# Covering the E22–A38 helical face of phosphoheptose isomerase

## The surface and the starting design

The binder covers a mostly helical surface of phosphoheptose isomerase from Gammaproteobacteria, an enzyme that helps make the heptose sugars of bacterial lipopolysaccharide. Target residues between E22 and A38 form the main face. It carries acids at E22, E26 and E37, a base at K30, an aromatic ring at Y33, and a small, shallow patch at A34 and S35. Around it lie P107, G108 and S134 on loops, and I186, Y187 and D190 near the end of the chain.

Structures and binding effects here are computational predictions, not measurements.

Target sequence: MSIISQHFKESAASILDNAHLESQIEAAAKHIYASFEAGGKLLICGNGGSAADAQHLSSELLNRYKRERRELPGIALTTDGSTLTSIGNDYDYSQVFSKQVSALGRPGDVLLVITTSGNSANIARAVEVAHEKSVTVVALNGKAGGKLSPILGSDDIDIIVKGDVTARIQEVHGLIIHCICELIDIYELD

The starting binder is a 63-residue minibinder. Its first helix runs along the target face, with E13 near S134, L20 and A23 over the A34 patch, and L27 and L31 toward Y187. The loop that follows brings S38 and T40 to E26.

Starting binder sequence: SRFAHMSPAEREERAAATRLEIAVAKLERRLNARGLVSDTAGLSTEQLQEKIERLERELRELQ

Backbone model:
């Protein structure tokens, strides 16, 4: 089996092994859409490939996914290099998302965090500040949930993609993002 | 009201959470009425209506 075929086989297995997440994905989409309906916004963050995933979700809300609909306020915290570099330089990288949540978050907003390990310090800090601001959390989490899962509350949604390989977890996160976007199209238009 | 002991900020935070719960329940009621796909084991339309009425009363008391 080629290395490419091995990646495809592993990806397909990983996707099918996580199909049980369906009800949690639906709950997350309802929660996010309900926040928009109540006048709130979605703040989104992640590191590395998960930063790209945050921006992907943001673009499909600010513009559109499949169907024409109004602009929806999904805002990635990963895009402003001046913000990221100034916080990293003046404080530390653990605060690059939490300081933005502190400035932007309001009661009824949702923070969506994307982490394949559940162990990123800047994600945990963002969640802590979200709770201080009465912002609920949706986590696209990974592995066994890491240190993040114990700090999530009963009003939060923790979607733990099981698997040992970061790349496979990220592939499932991308699928979840598309599921959320299509459900939001349905809630908005139908 | 039963919320008179709360500061204005505490009441606003509770009201925001309550508005969100109402929005979720109304969305679920709308989806039930239209027969749209839902995999969540959820409340019946009648149970959702009772929940919405309770939450709306609470919101009025908070404001």

Each mutant below is compared with the incumbent, the best design so far.

## The first helix, from P107 to Y187

The first mutant is A16I. In the incumbent, the binder's A16 is a small side chain resting against the target's P107. The mutation is predicted to be deleterious, and the starting design stays the incumbent. The model finds no binding pose it can trust for I16, so there are no new contacts to read. A likely reason is size: isoleucine is much bulkier than alanine, and the space beside P107 may not admit it.

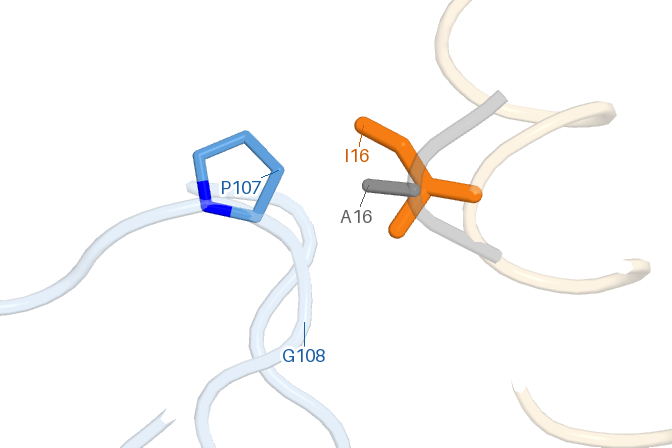
Close-up of A16I near the target's P107 and G108, with the old side chain in gray, the new one in orange and target residues in blue. Each close-up shows one of several predicted models, with close polar atoms joined by dashes; the description keeps to bonds found in a majority of the models.

L27R changes a central residue of the same helix. L27 lies against the target's K30, Y33 and Y187, a greasy contact between two aromatic rings and the carbon chain of a lysine. The result is a predicted loss, and the mutation is not kept. R27 has no reliable modelled pose. Arginine probably suits this spot poorly because it brings a positive charge close to K30, where leucine offered an uncharged, hydrophobic surface.

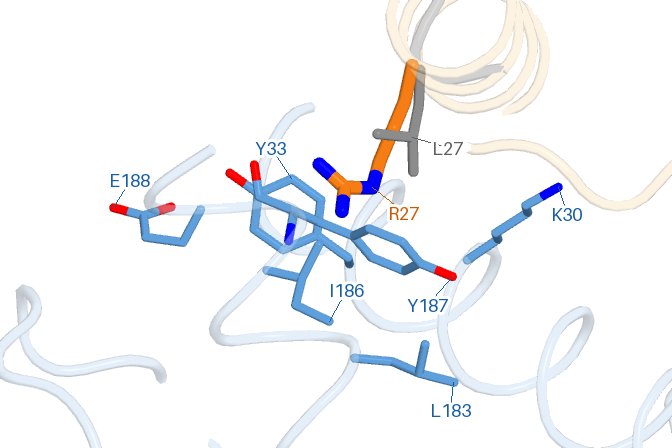
Close-up of L27R, laid onto the earlier design's pose, with the target's K30, Y33, L183, I186, Y187 and E188.

L27P tests the same position without adding charge. The residue being replaced is still L27, with its contacts to K30, Y33 and Y187. This mutant also comes out worse in the prediction, so L27 remains. Again, the model gives no dependable pose. Proline is a poor fit inside a helix, so the mutation may disturb the binder's own backbone as well as remove leucine's larger hydrophobic side chain.

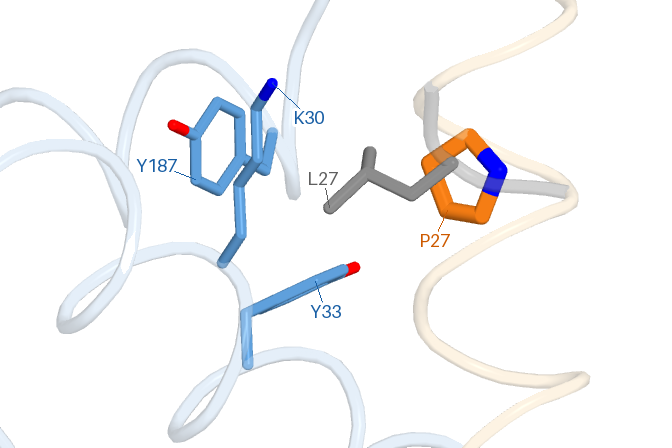
Close-up of L27P, laid onto the earlier design's pose, with the target's K30, Y33 and Y187.

R19Y sits on the same helix, but R19 has no lasting contact with the target. The mutation is predicted to be deleterious, and R19 is retained. Y19 yields no trustworthy pose, and the contacts do not explain the loss. Tyrosine swaps a flexible, charged chain for a bulky aromatic one, but whether that is the cause remains open.

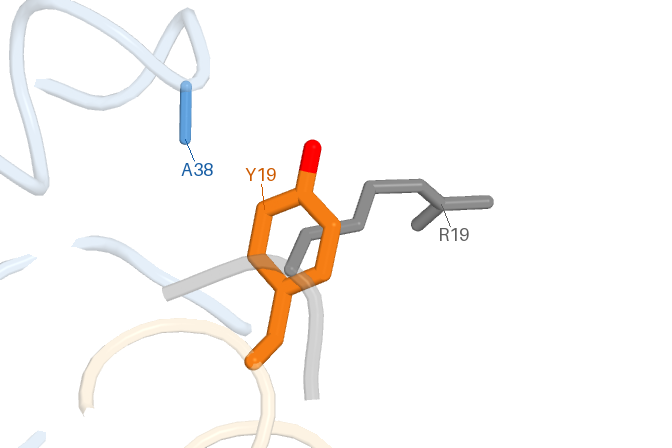
Close-up of R19Y near the target's A38.

## The A34 patch and its polar rim

L20M replaces one long hydrophobic side chain with another. L20 covers the target's H31, A34 and S35. The mutant shows a large predicted gain and becomes the incumbent, carrying M20 forward. M20 keeps H31 and S35, gives up close packing on A34 and reaches G108, while L36 in the loop loses its contact with D190. Methionine's flexible, unbranched chain may settle more easily here than leucine, though such a modest exchange of contacts does not account for the size of the gain.

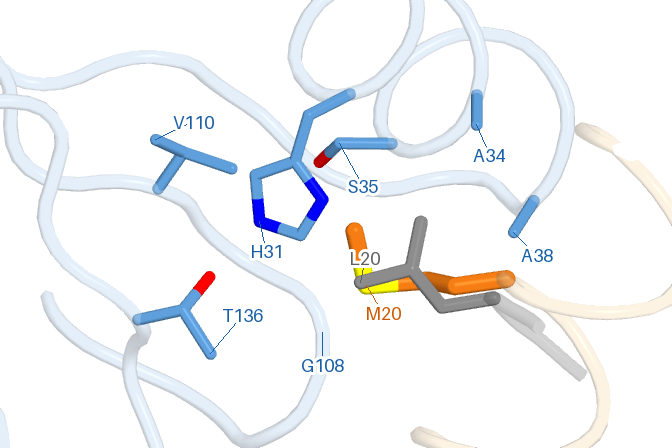
Close-up of L20M with the target's H31, A34, S35, A38, G108, V110 and T136.

V24Q lies one helical turn further along. V24 makes only faint contact with the target's K30 and A34. This mutation is predicted to be beneficial, and Q24 joins M20 in the new incumbent. The new side chain touches K30, H31 and A34, all lightly. A plausible reason is polarity: glutamine is better suited than valine to a rim that includes a charged lysine and a histidine.

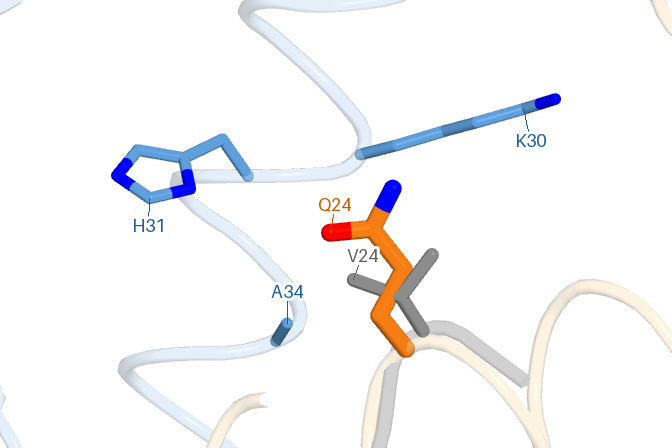
Close-up of V24Q with the target's K30, H31 and A34.

## The S134 end and the E22–E26 end

E13R reverses a charge near the start of the helix. E13 packs against the target's P107 and S134. The effect is predicted to be neutral, so E13 stays. R13 rests on the same two residues. Both side chains are long enough to cover them, and neither target residue is charged, which may be why the reversal matters little. Far from the mutation, the binder's D39 now lies close to the target's E22, an unfavorable pairing of like charges.

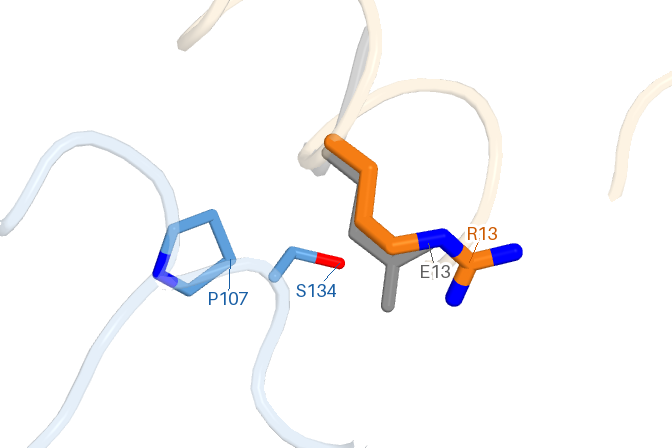
Close-up of E13R with the target's P107 and S134.

D39V is in the binder's loop. D39 has no lasting contact in the incumbent, although in the starting design it sits near E22, acid against acid. The mutant brings a predicted gain and is carried forward with M20 and Q24. V39 packs against the target's E22, S23 and E26, and its backbone hydrogen-bonds to E26. Nearby, S38 gains hydrogen bonds to E26 and K30, and T40 packs on S23. Removing a negative charge from an acidic stretch of the target is the likely benefit.

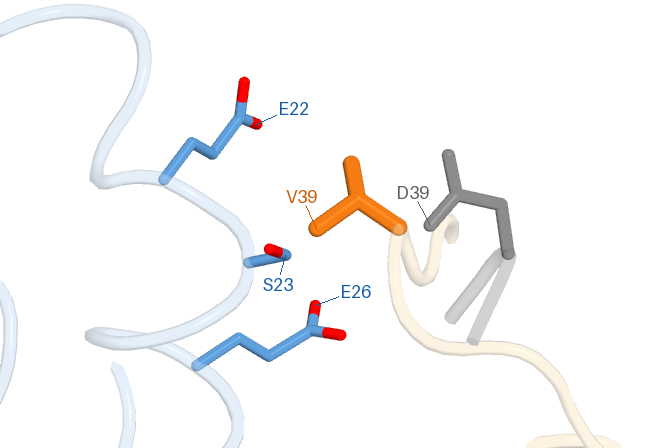
Close-up of D39V with the target's E22, S23 and E26.

## Position 20 and the loop anchors

M20F puts an aromatic ring over the small patch. M20 touches the target's H31, S35 and G108. The prediction is a large loss, and M20 stays in the incumbent. Yet F20 makes more contacts, not fewer: it keeps all three and adds A34 and V110, while A23 reaches E37 and Q24 packs on A34. The ring may simply be too large and rigid for this site, a cost that a list of contacts would not show.

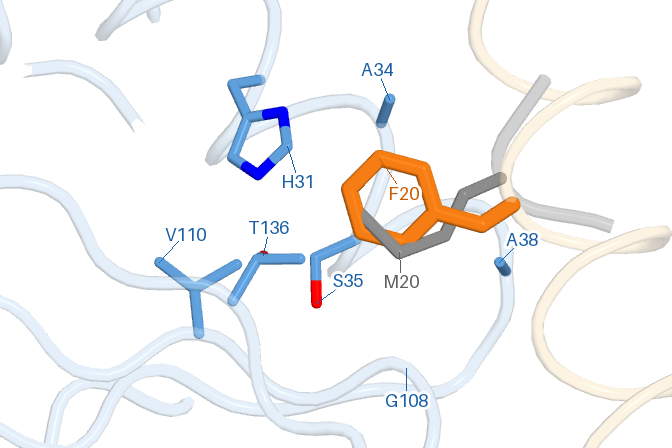
Close-up of M20F with the target's H31, A34, S35, A38, G108, V110 and T136.

R34Q/V39P changes two anchors together. The side chain of R34 packs on the target's D190 and hydrogen-bonds to its backbone. V39 covers E22, S23 and E26 and holds E26 through a backbone hydrogen bond. The double mutant is predicted to be deleterious, and neither mutation is kept. Q34 preserves the hydrogen bond but not the packing, and P39 retains only packing on E26. Both changes weaken contacts, so this mutant alone cannot say which one matters more.

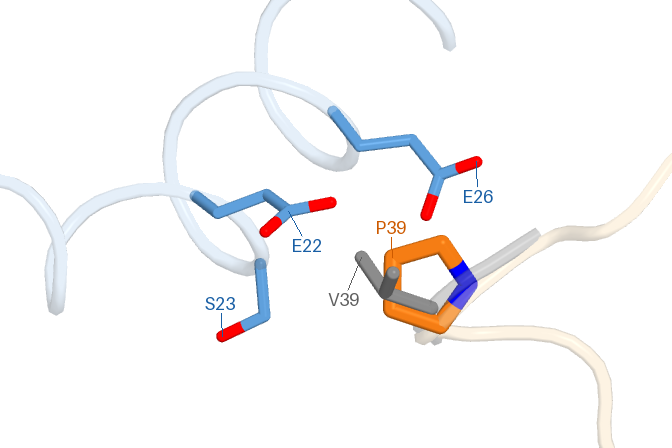
Close-up of V39P from the double mutant, with the target's E22, S23 and E26.

V39P on its own leaves R34 in place. The starting point is the same V39, packed on E22, S23 and E26 with its backbone hydrogen bond to E26. This too is a predicted loss, and V39 remains. P39 touches only E26. E28 loses its salt bridge with K30, and T40 loses both its packing on S23 and its backbone hydrogen bond to E26. Proline constrains the backbone and takes away one of its hydrogen-bonding groups, which probably upsets this part of the loop. V39P is therefore enough to cause a loss, while the share due to R34Q remains unknown.

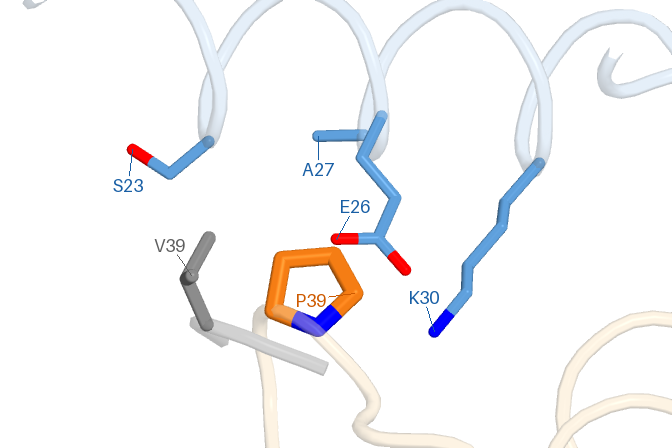
Close-up of V39P, with the old binder laid onto the new pose, and the target's S23, E26, A27 and K30.

R19M exchanges a charged chain for a hydrophobic one. R19 only grazes the target's A38. The mutation is predicted to be neutral, and R19 is kept. M19 grazes A38 in the same way. With so little contact on either side of the change, losing the charge appears to cost nothing.

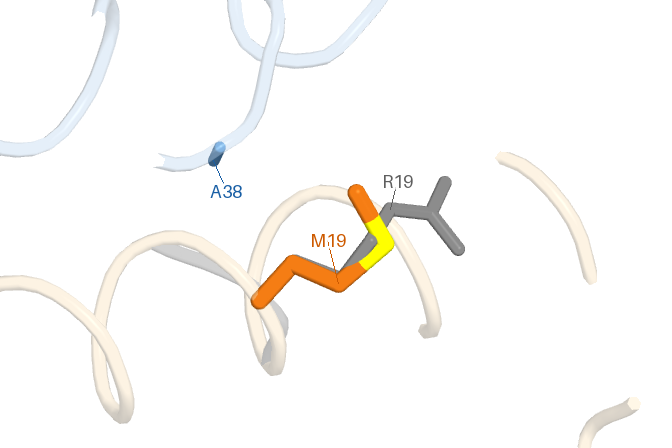
Close-up of R19M near the target's A38.

M20V/L36I reshapes two hydrophobic residues at once. M20 covers H31, S35 and G108, and L36 lightly touches I186. The pair is predicted to be beneficial, and both mutations enter the incumbent alongside Q24 and V39. V20 packs on A34, S35 and G108, giving up H31, while I36 packs on I186 and D190. Q24 also closes on A34, though R34 no longer packs on D190. Compact, branched side chains may fit both places well, but the gain belongs to the pair and cannot be divided between them.

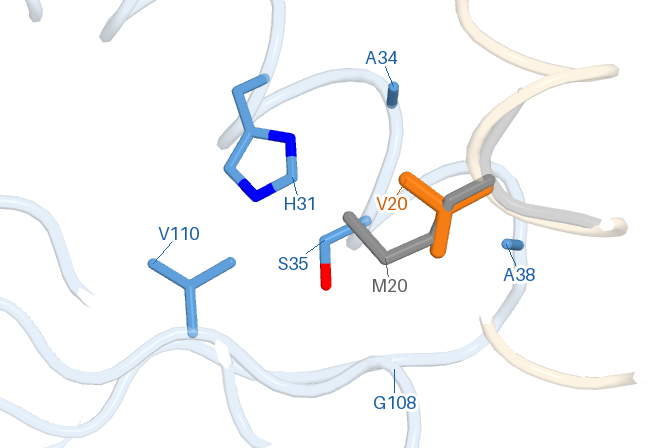
Close-up of M20V from the double mutant, with the target's H31, A34, S35, A38, G108 and V110.

## Polar and peripheral contacts

E13S shortens the side chain near the start of the helix. E13 packs on P107 and S134 and hydrogen-bonds to S134. The change is predicted to be neutral, so E13 remains. S13 keeps the hydrogen bond but loses the packing. That packing seems to contribute little here, perhaps because it lies at the edge of the interface.

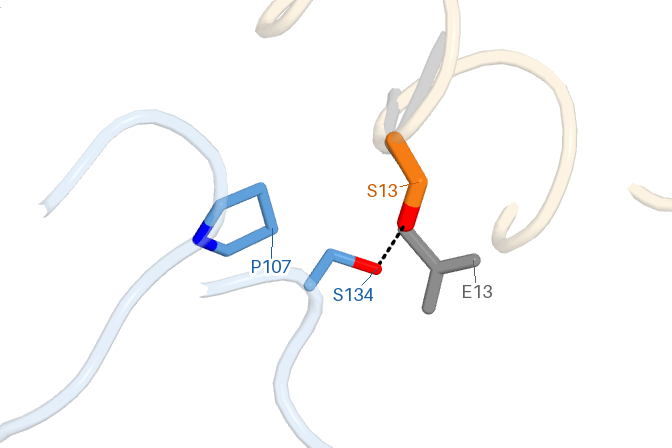
Close-up of E13S with the target's P107 and S134.

L31M alters the end of the hydrophobic stripe, where L31 packs on the target's Y187. No real change is predicted, and L31 stays. M31 still packs on Y187 and also reaches K30. The two side chains are similarly hydrophobic and similar in size, which probably explains the tie.

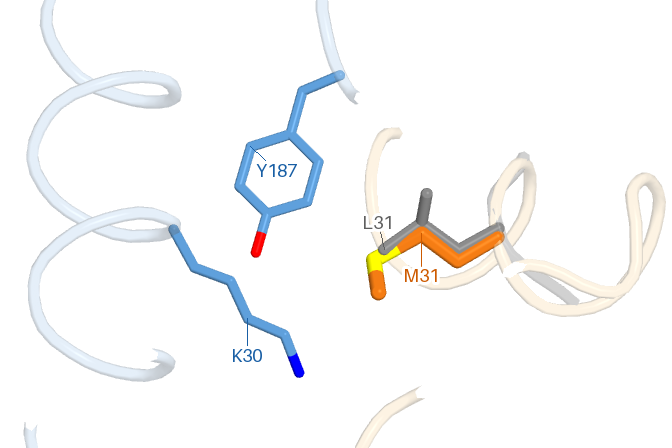
Close-up of L31M with the target's K30 and Y187.

V37T adds polarity in the loop, where V37 barely meets the target's E26. It is predicted to be neutral, and V37 is retained. T37 has the same marginal contact. Valine and threonine are close in size, and with so little interface at this point, the added hydroxyl has little to act on.

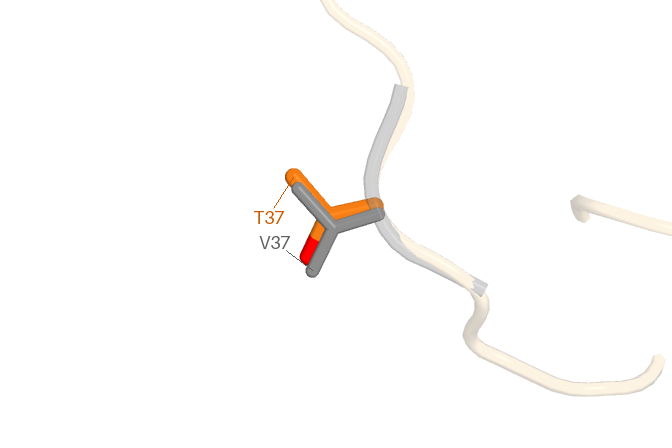
Close-up of V37T, with no target residue close enough to be drawn.

## The best design

The best design is the incumbent set by M20V/L36I. Relative to the start it carries L20V, V24Q, L36I and D39V, and its predicted improvement is large.

Final binder sequence: SRFAHMSPAEREERAAATRVEIAQAKLERRLNARGIVSVTAGLSTEQLQEKIERLERELRELQ

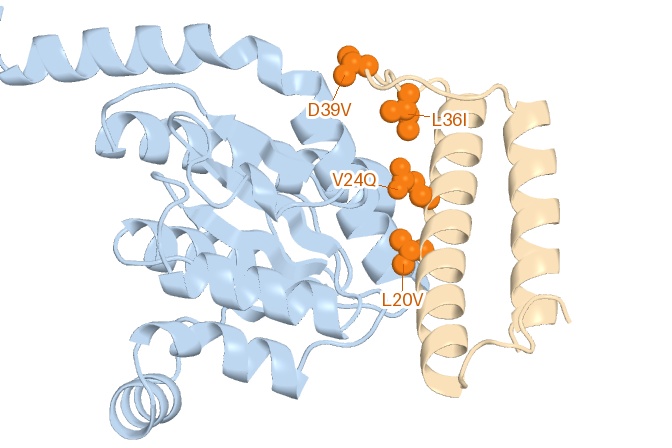
The whole final complex, with the target in pale blue, the binder in pale orange and the side chains that differ from the start as orange spheres.

## What this target wants from a binder

The predictions favor a hydrophobic stripe on the first helix. Position 27 should stay leucine against K30, Y33 and Y187, since both arginine and proline are predicted to lose there. Position 31 accepts leucine or methionine against Y187. Position 16 favors a small residue beside P107.

Position 20 calls for a moderately sized aliphatic or methionine side chain over S35 and G108. Methionine is predicted to beat leucine, valine does well in company with L36I, and phenylalanine is to be avoided despite its extra contacts. Next to it, position 24 favors polar glutamine over valine.

In the loop, position 39 favors valine near E22, S23 and E26. An acid is less suitable there, and proline disrupts the surrounding contacts. Isoleucine at 36, against I186 and D190, is a reasonable choice, but its value has not been separated from that of V20.

Other positions offer freedom. Position 13 tolerates glutamate, arginine or serine, position 37 accepts valine or threonine, and position 19 accepts arginine or methionine but not tyrosine. The polar contacts of E28 with K30, R30 with the backbone of Y187, R34 with the backbone of D190, and S38 and T40 with E26 and K30 are sensible to keep. That advice rests on the modelled contacts, because none of these residues has been tested alone.